The target is a bacterial glyoxalase.

Target sequence: MSQSEPRRSVIAILPVNDLAQAEQFFAVLGFSSRNGSSAEYRLLETADGEELHLTQAVPGWVEAGHNPFGLYFRRPDVGALAQAFAGQVLEKEGPSVRPWGMYEFAVNGPDCVLVRIGWPVRKG

Starting minibinder sequence: GLTVRAELEKKDDDLAEAIVTIDGERYSLIELRNALLEPPPGNQLPALFKDENGKPVYTVSFSKVDDDTLEATVTDLRTGETGTAEADLADIR

The predicted pose of the binder on its target:
């Protein structure tokens, strides 16, 4: 019997100009499309149950120079993911420990949505 | 198959380096020490090493074999060959 109970969650719905290109970007983070996706709306999830939805942007509404959206992914393998995104990581020196207690880096996602990837520093 | 070696080096209280040597070439990752000591169960996000032109050459995945042992698994994207190595988690504890 598969488990079908609903769970409390929040799911970001990210409008993008190119759905296929956006899916390729998020595949680096382990997302793949699941049943229920359509030509204009994608249901993405990871093996761990993280969910992100993509919707086809209305033409002219999402522009790279003015994209206000942001996503933060908590992932423990920050260094490995920075290498997977090599050449796209915004910080020239790569990931660093930040004053707010995260080891993190940033990359421009689809339509230059700001994507941050980090993990909390554990203090001794 | 690939000849793989793996070493761990503590950099400070927060960070550790995983050094993977593949057929004599050294590759390095800087990760949170805790993320190597207690990697998420069942999820392996492979590191992707690239050549000088940015072309992907190797994937590397890490898994904890026991309390003291981290295993690196390397796949050559050009040939499909694989190799494994173990590293001592005590080196970053």
């Amino acid at each position: 019997m598969s488990q079908s109970e609903p769970r409390r969650s929040v799911i970001a719905i990210l409008p993008v100009n190119d759905l296929a290109q956006a899916e390729q970007f998020f595949a680096v983070l382990g997302f793949s499309s699941r049943n229920g996706s359509s030509a204009e709306y994608r249901l993405l999830e990871t093996a761990d149950g993280e969910e992100l939805h993509l919707t086809q942007a209305v033409p002219g509404w999402v522009e790279a120079g003015h994209n206000p959206f942001g996503l933060y992914f908590r992932r423990p393998d920050v260094g490995a993911l920075a290498q997977a995104f090599a050449g796209q990581v915004l910080e020239k020196e790569g990931p660093s420990v930040r004053p707010w207690g995260m080891y993190e880096f940033a990359v421009n996602g689809p339509d230059c949505v700001l994507v941050r990837i980090g993990w909390p520093v554990r203090k001794g | 198959g690939l000849t793989v070696r793996a070493e761990l080096e503590k950099k400070d209280d927060d960070l550790a380096e995983a050094i993977v040597t593949i057929d004599g070439e050294r590759y390095s990752l800087i990760e949170l020490r805790n993320a190597l000591l207690e990697p998420p169960p069942g999820n392996q996000l492979p590191a992707l090493f690239k050549d000088e032109n940015g072309k992907p050459v190797y994937t590397v995945s890490f898994s904890k074999v026991d309390d003291d042992t981290l295993e690196a698994t390397v796949t050559d994207l050009r040939t499909g060959e694989t190799g494994t190595a173990e590293a001592d988690l005590a080196d970053i504890r």

All structures and binding outcomes described here are computed predictions, not measurements.

The first step applies E31→Y to the starting binder, which serves as the template until a better design replaces it. The mutation is predicted to be harmful. Binder E31 lies against target D77 and G79 and hydrogen-bonds to the backbone of V78, G79 and A80, whereas the tyrosine variant cannot be placed with confidence. These backbone groups begin a helix, where exposed amides suit a carboxylate, and tyrosine probably cannot cap them in the same way.

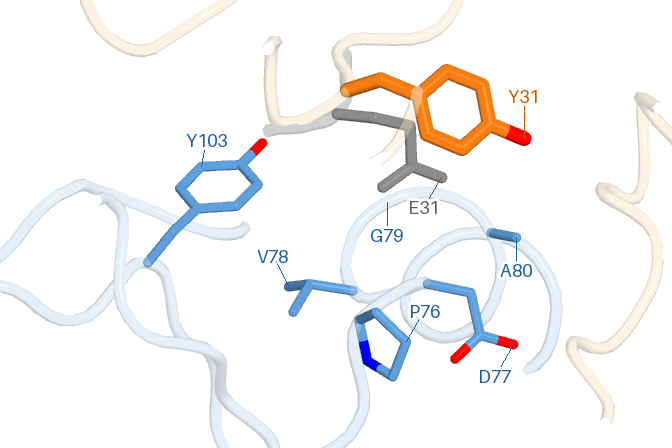
E31→Y is shown beside target P76 to A80 and Y103, with the old side chain gray, the new one orange and the target residues blue. These views use one predicted model apiece and draw its polar contacts as dashes; the text counts only contacts that most of the models share.

With S28→T + L29→T + A35→F, the design is much less likely to bind, by the model. In the template, S28 makes a backbone hydrogen bond to target Q83, L29 rests on target A80 and Q83, and A35 meets target P76. The variant has no reliable pose. Lost hydrophobic surface at position 29 or added bulk at 35 could be responsible, but the effects cannot be separated.

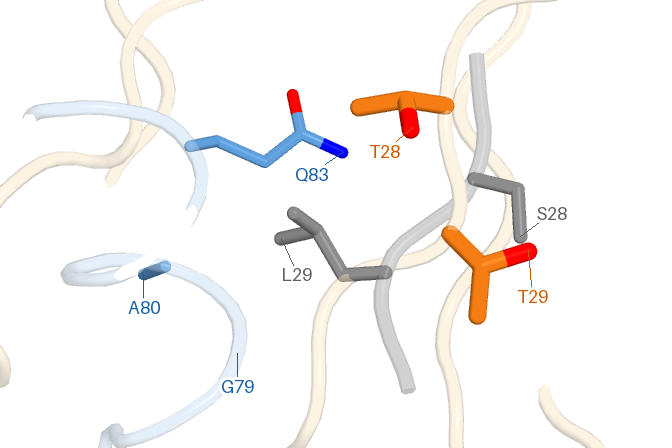
L29→T and S28→T are overlaid on the template pose near target G79, A80 and Q83.

The third step, E31→Y + P40→R, is predicted to diminish binding sharply. It removes both the helix-capping glutamate and a proline that sits against target P76, and no dependable complex emerges. The loss exceeds that from E31→Y alone, suggesting that arginine in this binder loop carries a further cost.

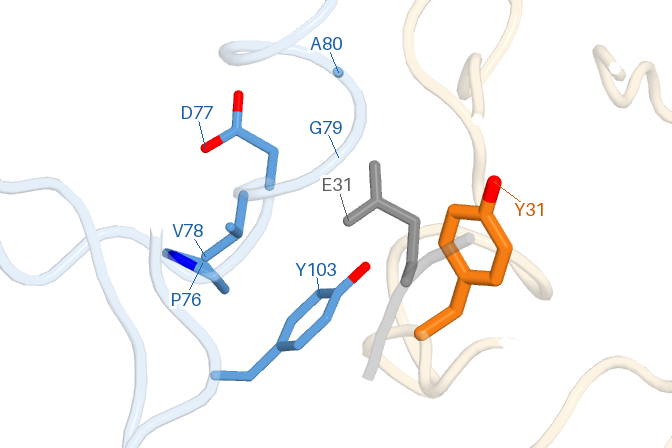
E31→Y appears with target P76 to A80 and Y103.

On its own, S28→N is predicted to be very harmful. The serine's link to target Q83 is a backbone hydrogen bond, which asparagine could in principle retain, yet the variant's placement becomes uncertain. The contacts do not explain this sensitivity.

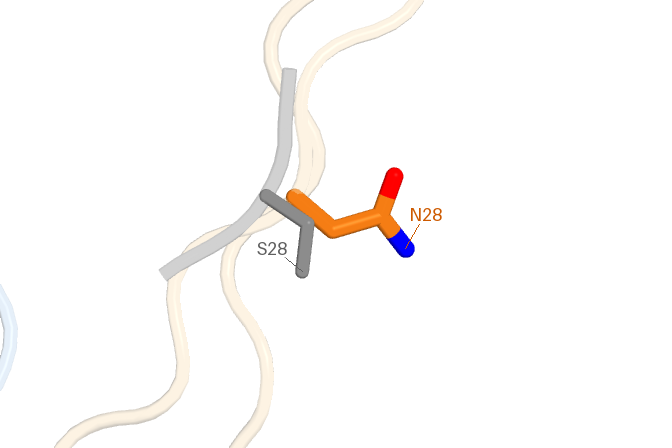
S28→N is overlaid on the template pose, with no target residue near enough to draw.

Next, L15→M + L32→V + P40→G makes binding far less likely, by the model. Binder L15 normally contacts target V97 and Y103, L32 nestles among target Y103, W119 and V121, and P40 meets target P76. No trustworthy arrangement remains after the change. Valine may be too short for this hydrophobic patch, and glycine may loosen the loop, although neither is tested alone.

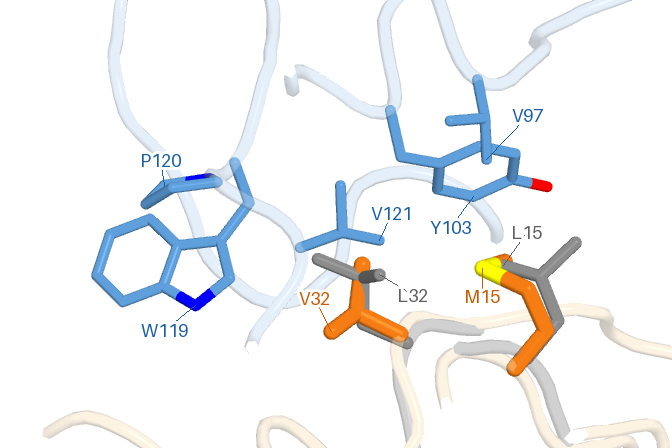
L32→V and L15→M are shown with target V97, Y103, W119, P120 and V121.

The sixth step introduces E31→F, and predicted binding is greatly diminished. The phenyl ring cannot take over the glutamate's hydrogen bonds to the target backbone at V78, G79 and A80, and the model finds no convincing pose. As with tyrosine, aromatic bulk seems a poor exchange for a polar helix cap.

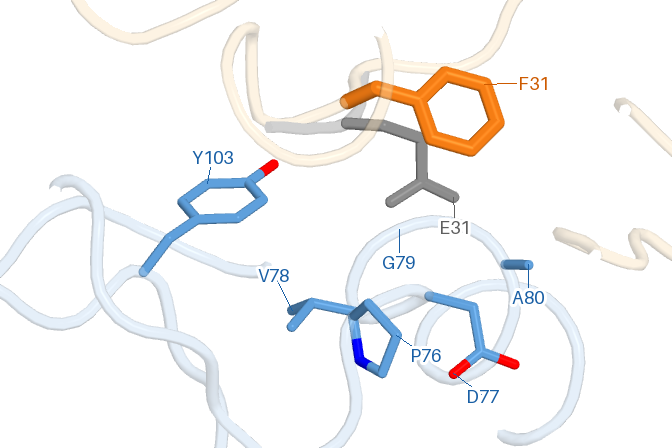
E31→F is drawn next to target P76 to A80 and Y103.

The pair L29→P + E31→Y is predicted to be strongly harmful. The template's contacts from these positions span target D77 to A80 and Q83, while the variant lacks a well-defined position. Proline has no amide hydrogen and fits poorly in most strands, so it may add backbone distortion to the loss of the cap.

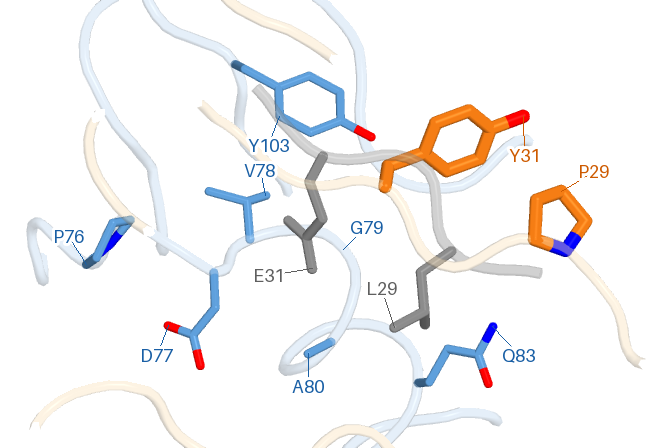
E31→Y and L29→P are overlaid on the template pose beside target P76 to A80, Q83 and Y103.

The eighth step, P46→A, is predicted to be helpful, and the variant becomes the template. The proline, in the binder's fourth strand, has no persistent target contact, whereas alanine grazes target D77 and A80. Elsewhere, binder N34 loses its packing against target R122. Such light new contacts explain little, and the benefit may instead come from freeing the strand of proline's constraints.

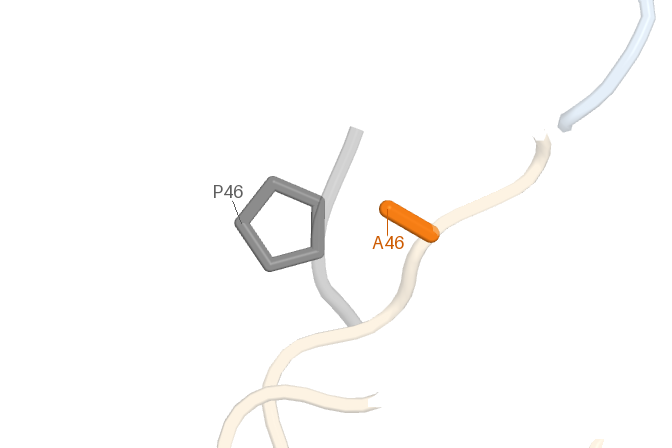
P46→A is shown with no target residue within drawing distance.

On this template, R26→E is predicted to diminish binding and is not kept. Neither arginine nor glutamate at this site in the binder's third strand touches the target consistently. The mutation reverses a charge, but the contacts offer no reason for the result.

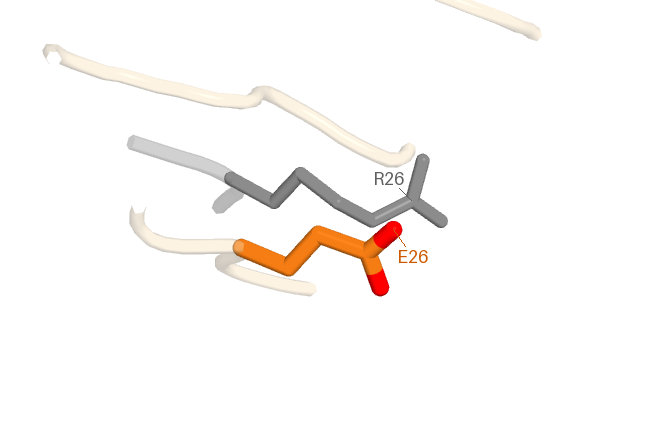
R26→E is shown with no target residue close enough to include.

The tenth step combines E7→R + D14→F + L48→T and is predicted to boost binding, so all three mutations pass into the template. The binder's loop residue D14 contacts only target V121, but phenylalanine reaches V97 as well. Binder position 7 stays out of contact, position 48 brushes target Q83 before and after, and binder A47 gains packing on target A80. An aromatic ring plausibly suits the valines better than a carboxylate does, although the gain belongs to the combination.

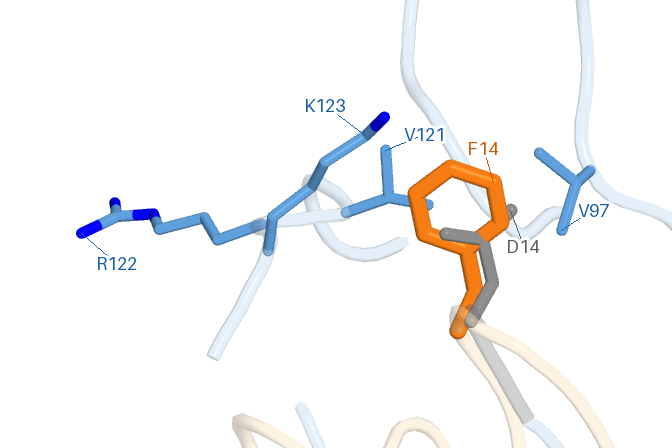
D14→F appears with target V97, V121, R122 and K123.

After L15→F + F49→M + K50→H, the design is much less likely to bind, by the model. Binder F15 contacts target V97 and Y103, where this template's leucine packs only against Y103. Position 49 still skims target Q83, and position 50 trades light contact with target Q83 and A84 for packing on A86. Binder D13 gains a salt bridge to target K123, while F14 leaves target V97 and gains R122. The new ring may displace its neighbour F14, but the contacts do not clearly account for so large a loss.

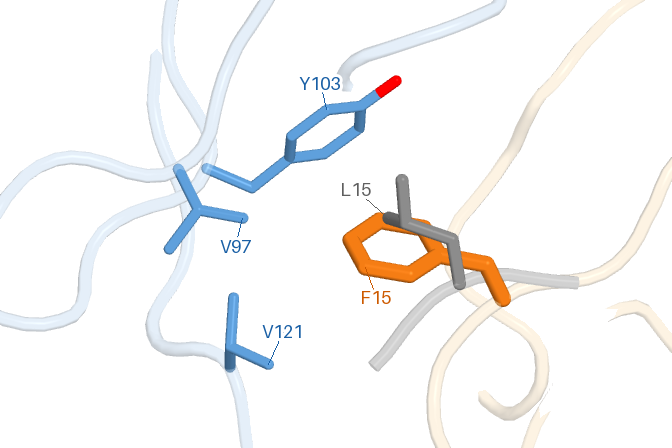
L15→F is shown with target V97, Y103 and V121.

The single mutation L32→F is predicted to be severely harmful. Leucine fits among target Y103, W119 and V121, whereas the phenylalanine variant cannot be docked reliably. Since both residues are hydrophobic, this patch appears to select for size and shape as well as nonpolar character.

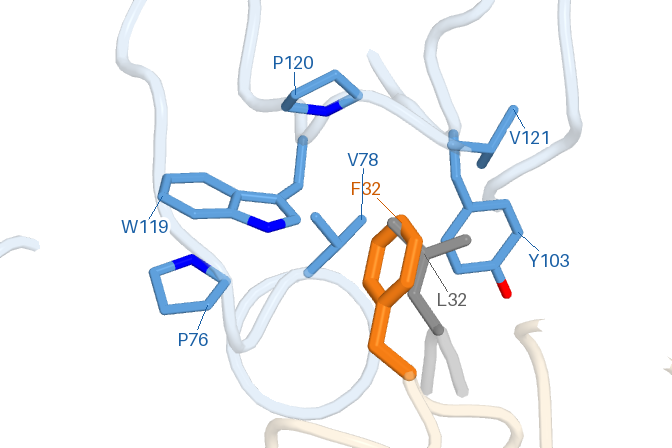
L32→F is drawn among target P76, V78, Y103, W119, P120 and V121.

In the thirteenth step, F14→M + L15→R + Q44→V greatly diminishes predicted binding. The template holds F14 against target V97 and V121, L15 against target Y103, and Q44 in a hydrogen bond with target D48. The variant adopts a different pose. Its M14 meets target H66 and P68, its R15 hydrogen-bonds to target N108 and the C112 backbone while resting on L114, and its V44 lightly touches target R98, P99 and W100. These contacts seem a poor substitute for the original hydrophobic site.

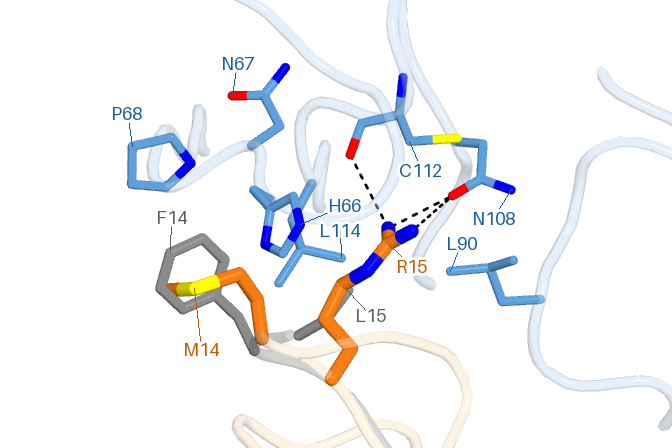
F14→M and L15→R are shown with the template laid onto the variant's pose, near target H66, P68, N108, C112 and L114.

The combination L32→W + N34→E + Q44→H is predicted to be highly harmful. It alters the leucine on target Y103, W119 and V121, a helix residue that grazes target V121, and the glutamine bonded to target D48. The resulting pose is uncertain. Given the result with phenylalanine, tryptophan is probably too large at position 32, though the other mutations may contribute.

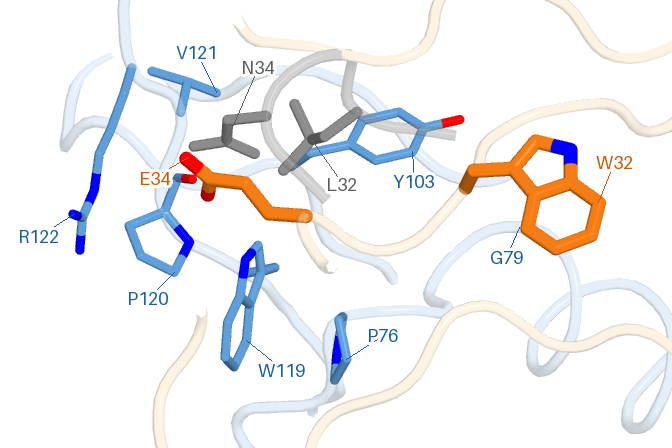
L32→W and N34→E are overlaid on the template pose near target P76, Y103, W119, V121 and R122.

With R26→E + G80→K, the design is more likely to bind, by the model, and both mutations enter the template. Neither binder position, in the third and seventh strands respectively, holds a lasting target contact before or after, so the interface does not explain the gain. R26→E alone is predicted to be harmful in the ninth step, but the template has changed since then, and the lysine cannot be given sole credit.

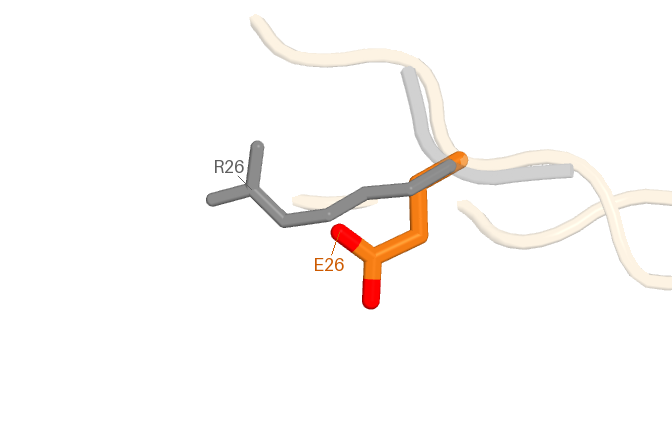
R26→E is shown with no target residue in drawing range.

The sixteenth step, E31→F + A46→I, is predicted to diminish binding steeply. The glutamate's hydrogen bonds to the target helix are given up, a branched side chain replaces the alanine beside target D77 and A80, and no credible pose results. E31→F causes a large predicted loss by itself on an earlier template, so little can be inferred about isoleucine.

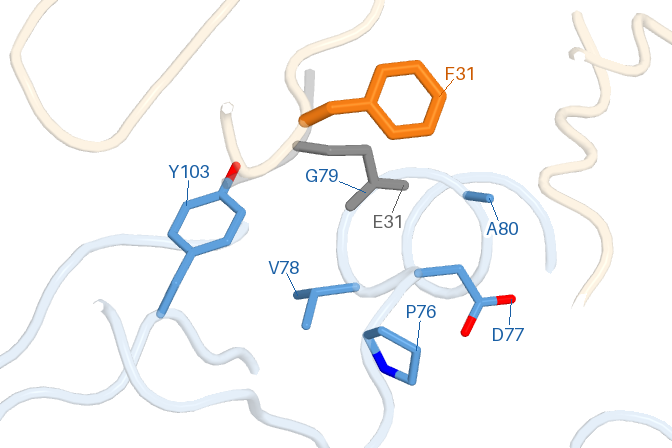
E31→F appears beside target P76 to A80 and Y103.

Binding is far less likely, by the model, with L29→Q + A35→E. In the template, L29 covers target A80, and A35 just reaches target P76 and W119. The variant has no settled placement. Both mutations bring polar groups toward nonpolar surfaces, where shedding water would probably go uncompensated.

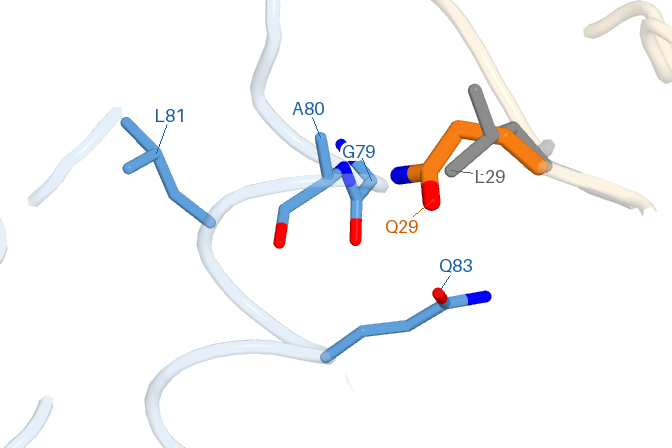
L29→Q is overlaid on the template pose with target G79, A80, L81 and Q83.

The set L15→I + E31→D + L32→M is predicted to be very harmful. Each mutation preserves chemical class, yet the leucines' contacts with target V97, Y103, W119 and V121 and the glutamate's helix cap give way to an unreliable pose. Aspartate may be too short to reach the target backbone, or the reshaped hydrophobic side chains may fit less closely.

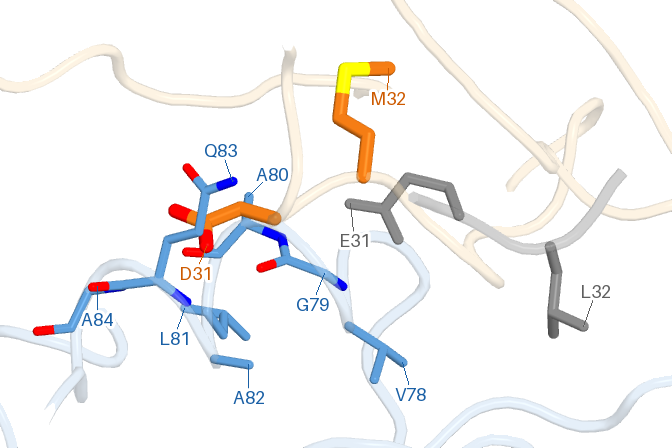
E31→D and L32→M are overlaid on the template pose alongside target V78 to A84.

The nineteenth step, L32→Y + E38→W + A46→K, is predicted to diminish binding greatly. Binder E38 lies in a loop without regular target contact, whereas L32 sits on target Y103, W119 and V121, and A46 borders target D77 and A80. The model cannot position the variant with assurance. This agrees with the other aromatic replacements at position 32, without isolating the cause.

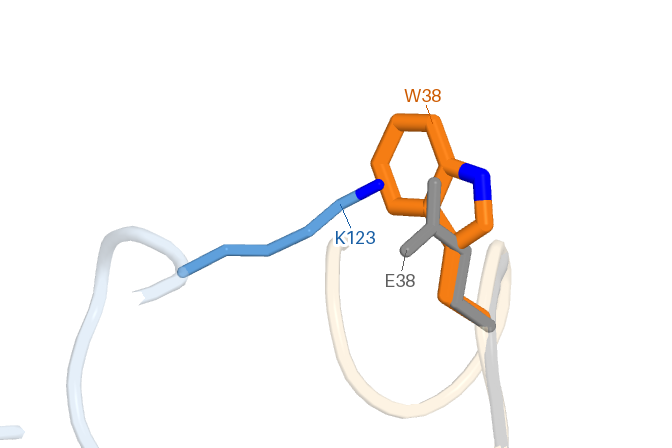
E38→W is overlaid on the template pose near target K123.

The best design is the template from the fifteenth step, which carries E7→R + D14→F + R26→E + P46→A + L48→T + G80→K and is much more likely to bind than the starting design, by the model.

Final minibinder sequence: GLTVRARLEKKDDFLAEAIVTIDGEEYSLIELRNALLEPPPGNQLAATFKDENGKPVYTVSFSKVDDDTLEATVTDLRTKETGTAEADLADIR

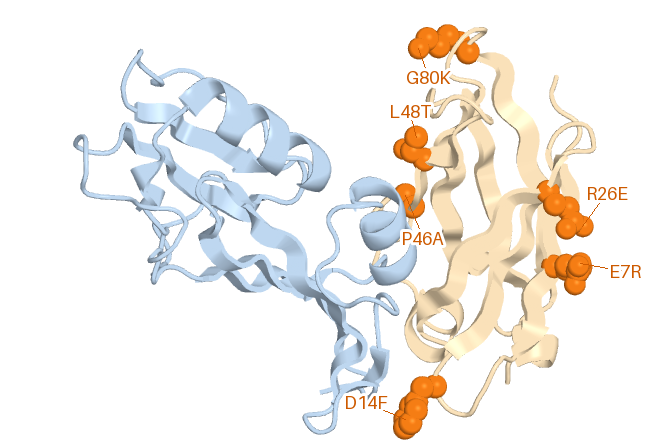
The whole final complex is shown with the target pale blue, the binder pale orange and the side chains that differ from the start as orange spheres.

For this target, the predictions favor an interface built around the binder's third strand. Glutamate at position 31 caps the target helix at V78, G79 and A80, leucine at 32 fits against target Y103, W119 and V121, and leucine at 29 covers target A80. Backbone hydrogen bonds link binder S28 to target Q83 and binder I30 to target Y103. Beside this strand, the favored design presents hydrophobic F14 and L15 to the patch formed by target V97, Y103 and V121, and bonds N34 to the target backbone at V121. Binder P40, Q44, L45 and A47 add packing around target D48, P76, D77, A80 and W119, and alanine is preferred to proline at binder position 46.

The predictions most clearly disfavor aromatic residues at binder position 31, phenylalanine at 32 and asparagine at 28. Combined mutations also argue, less directly, against shortening E31, otherwise reshaping L15 or L32, and placing proline or polar residues at 29. What they favor is keeping the capping glutamate and the interface leucines intact while seeking gains around them.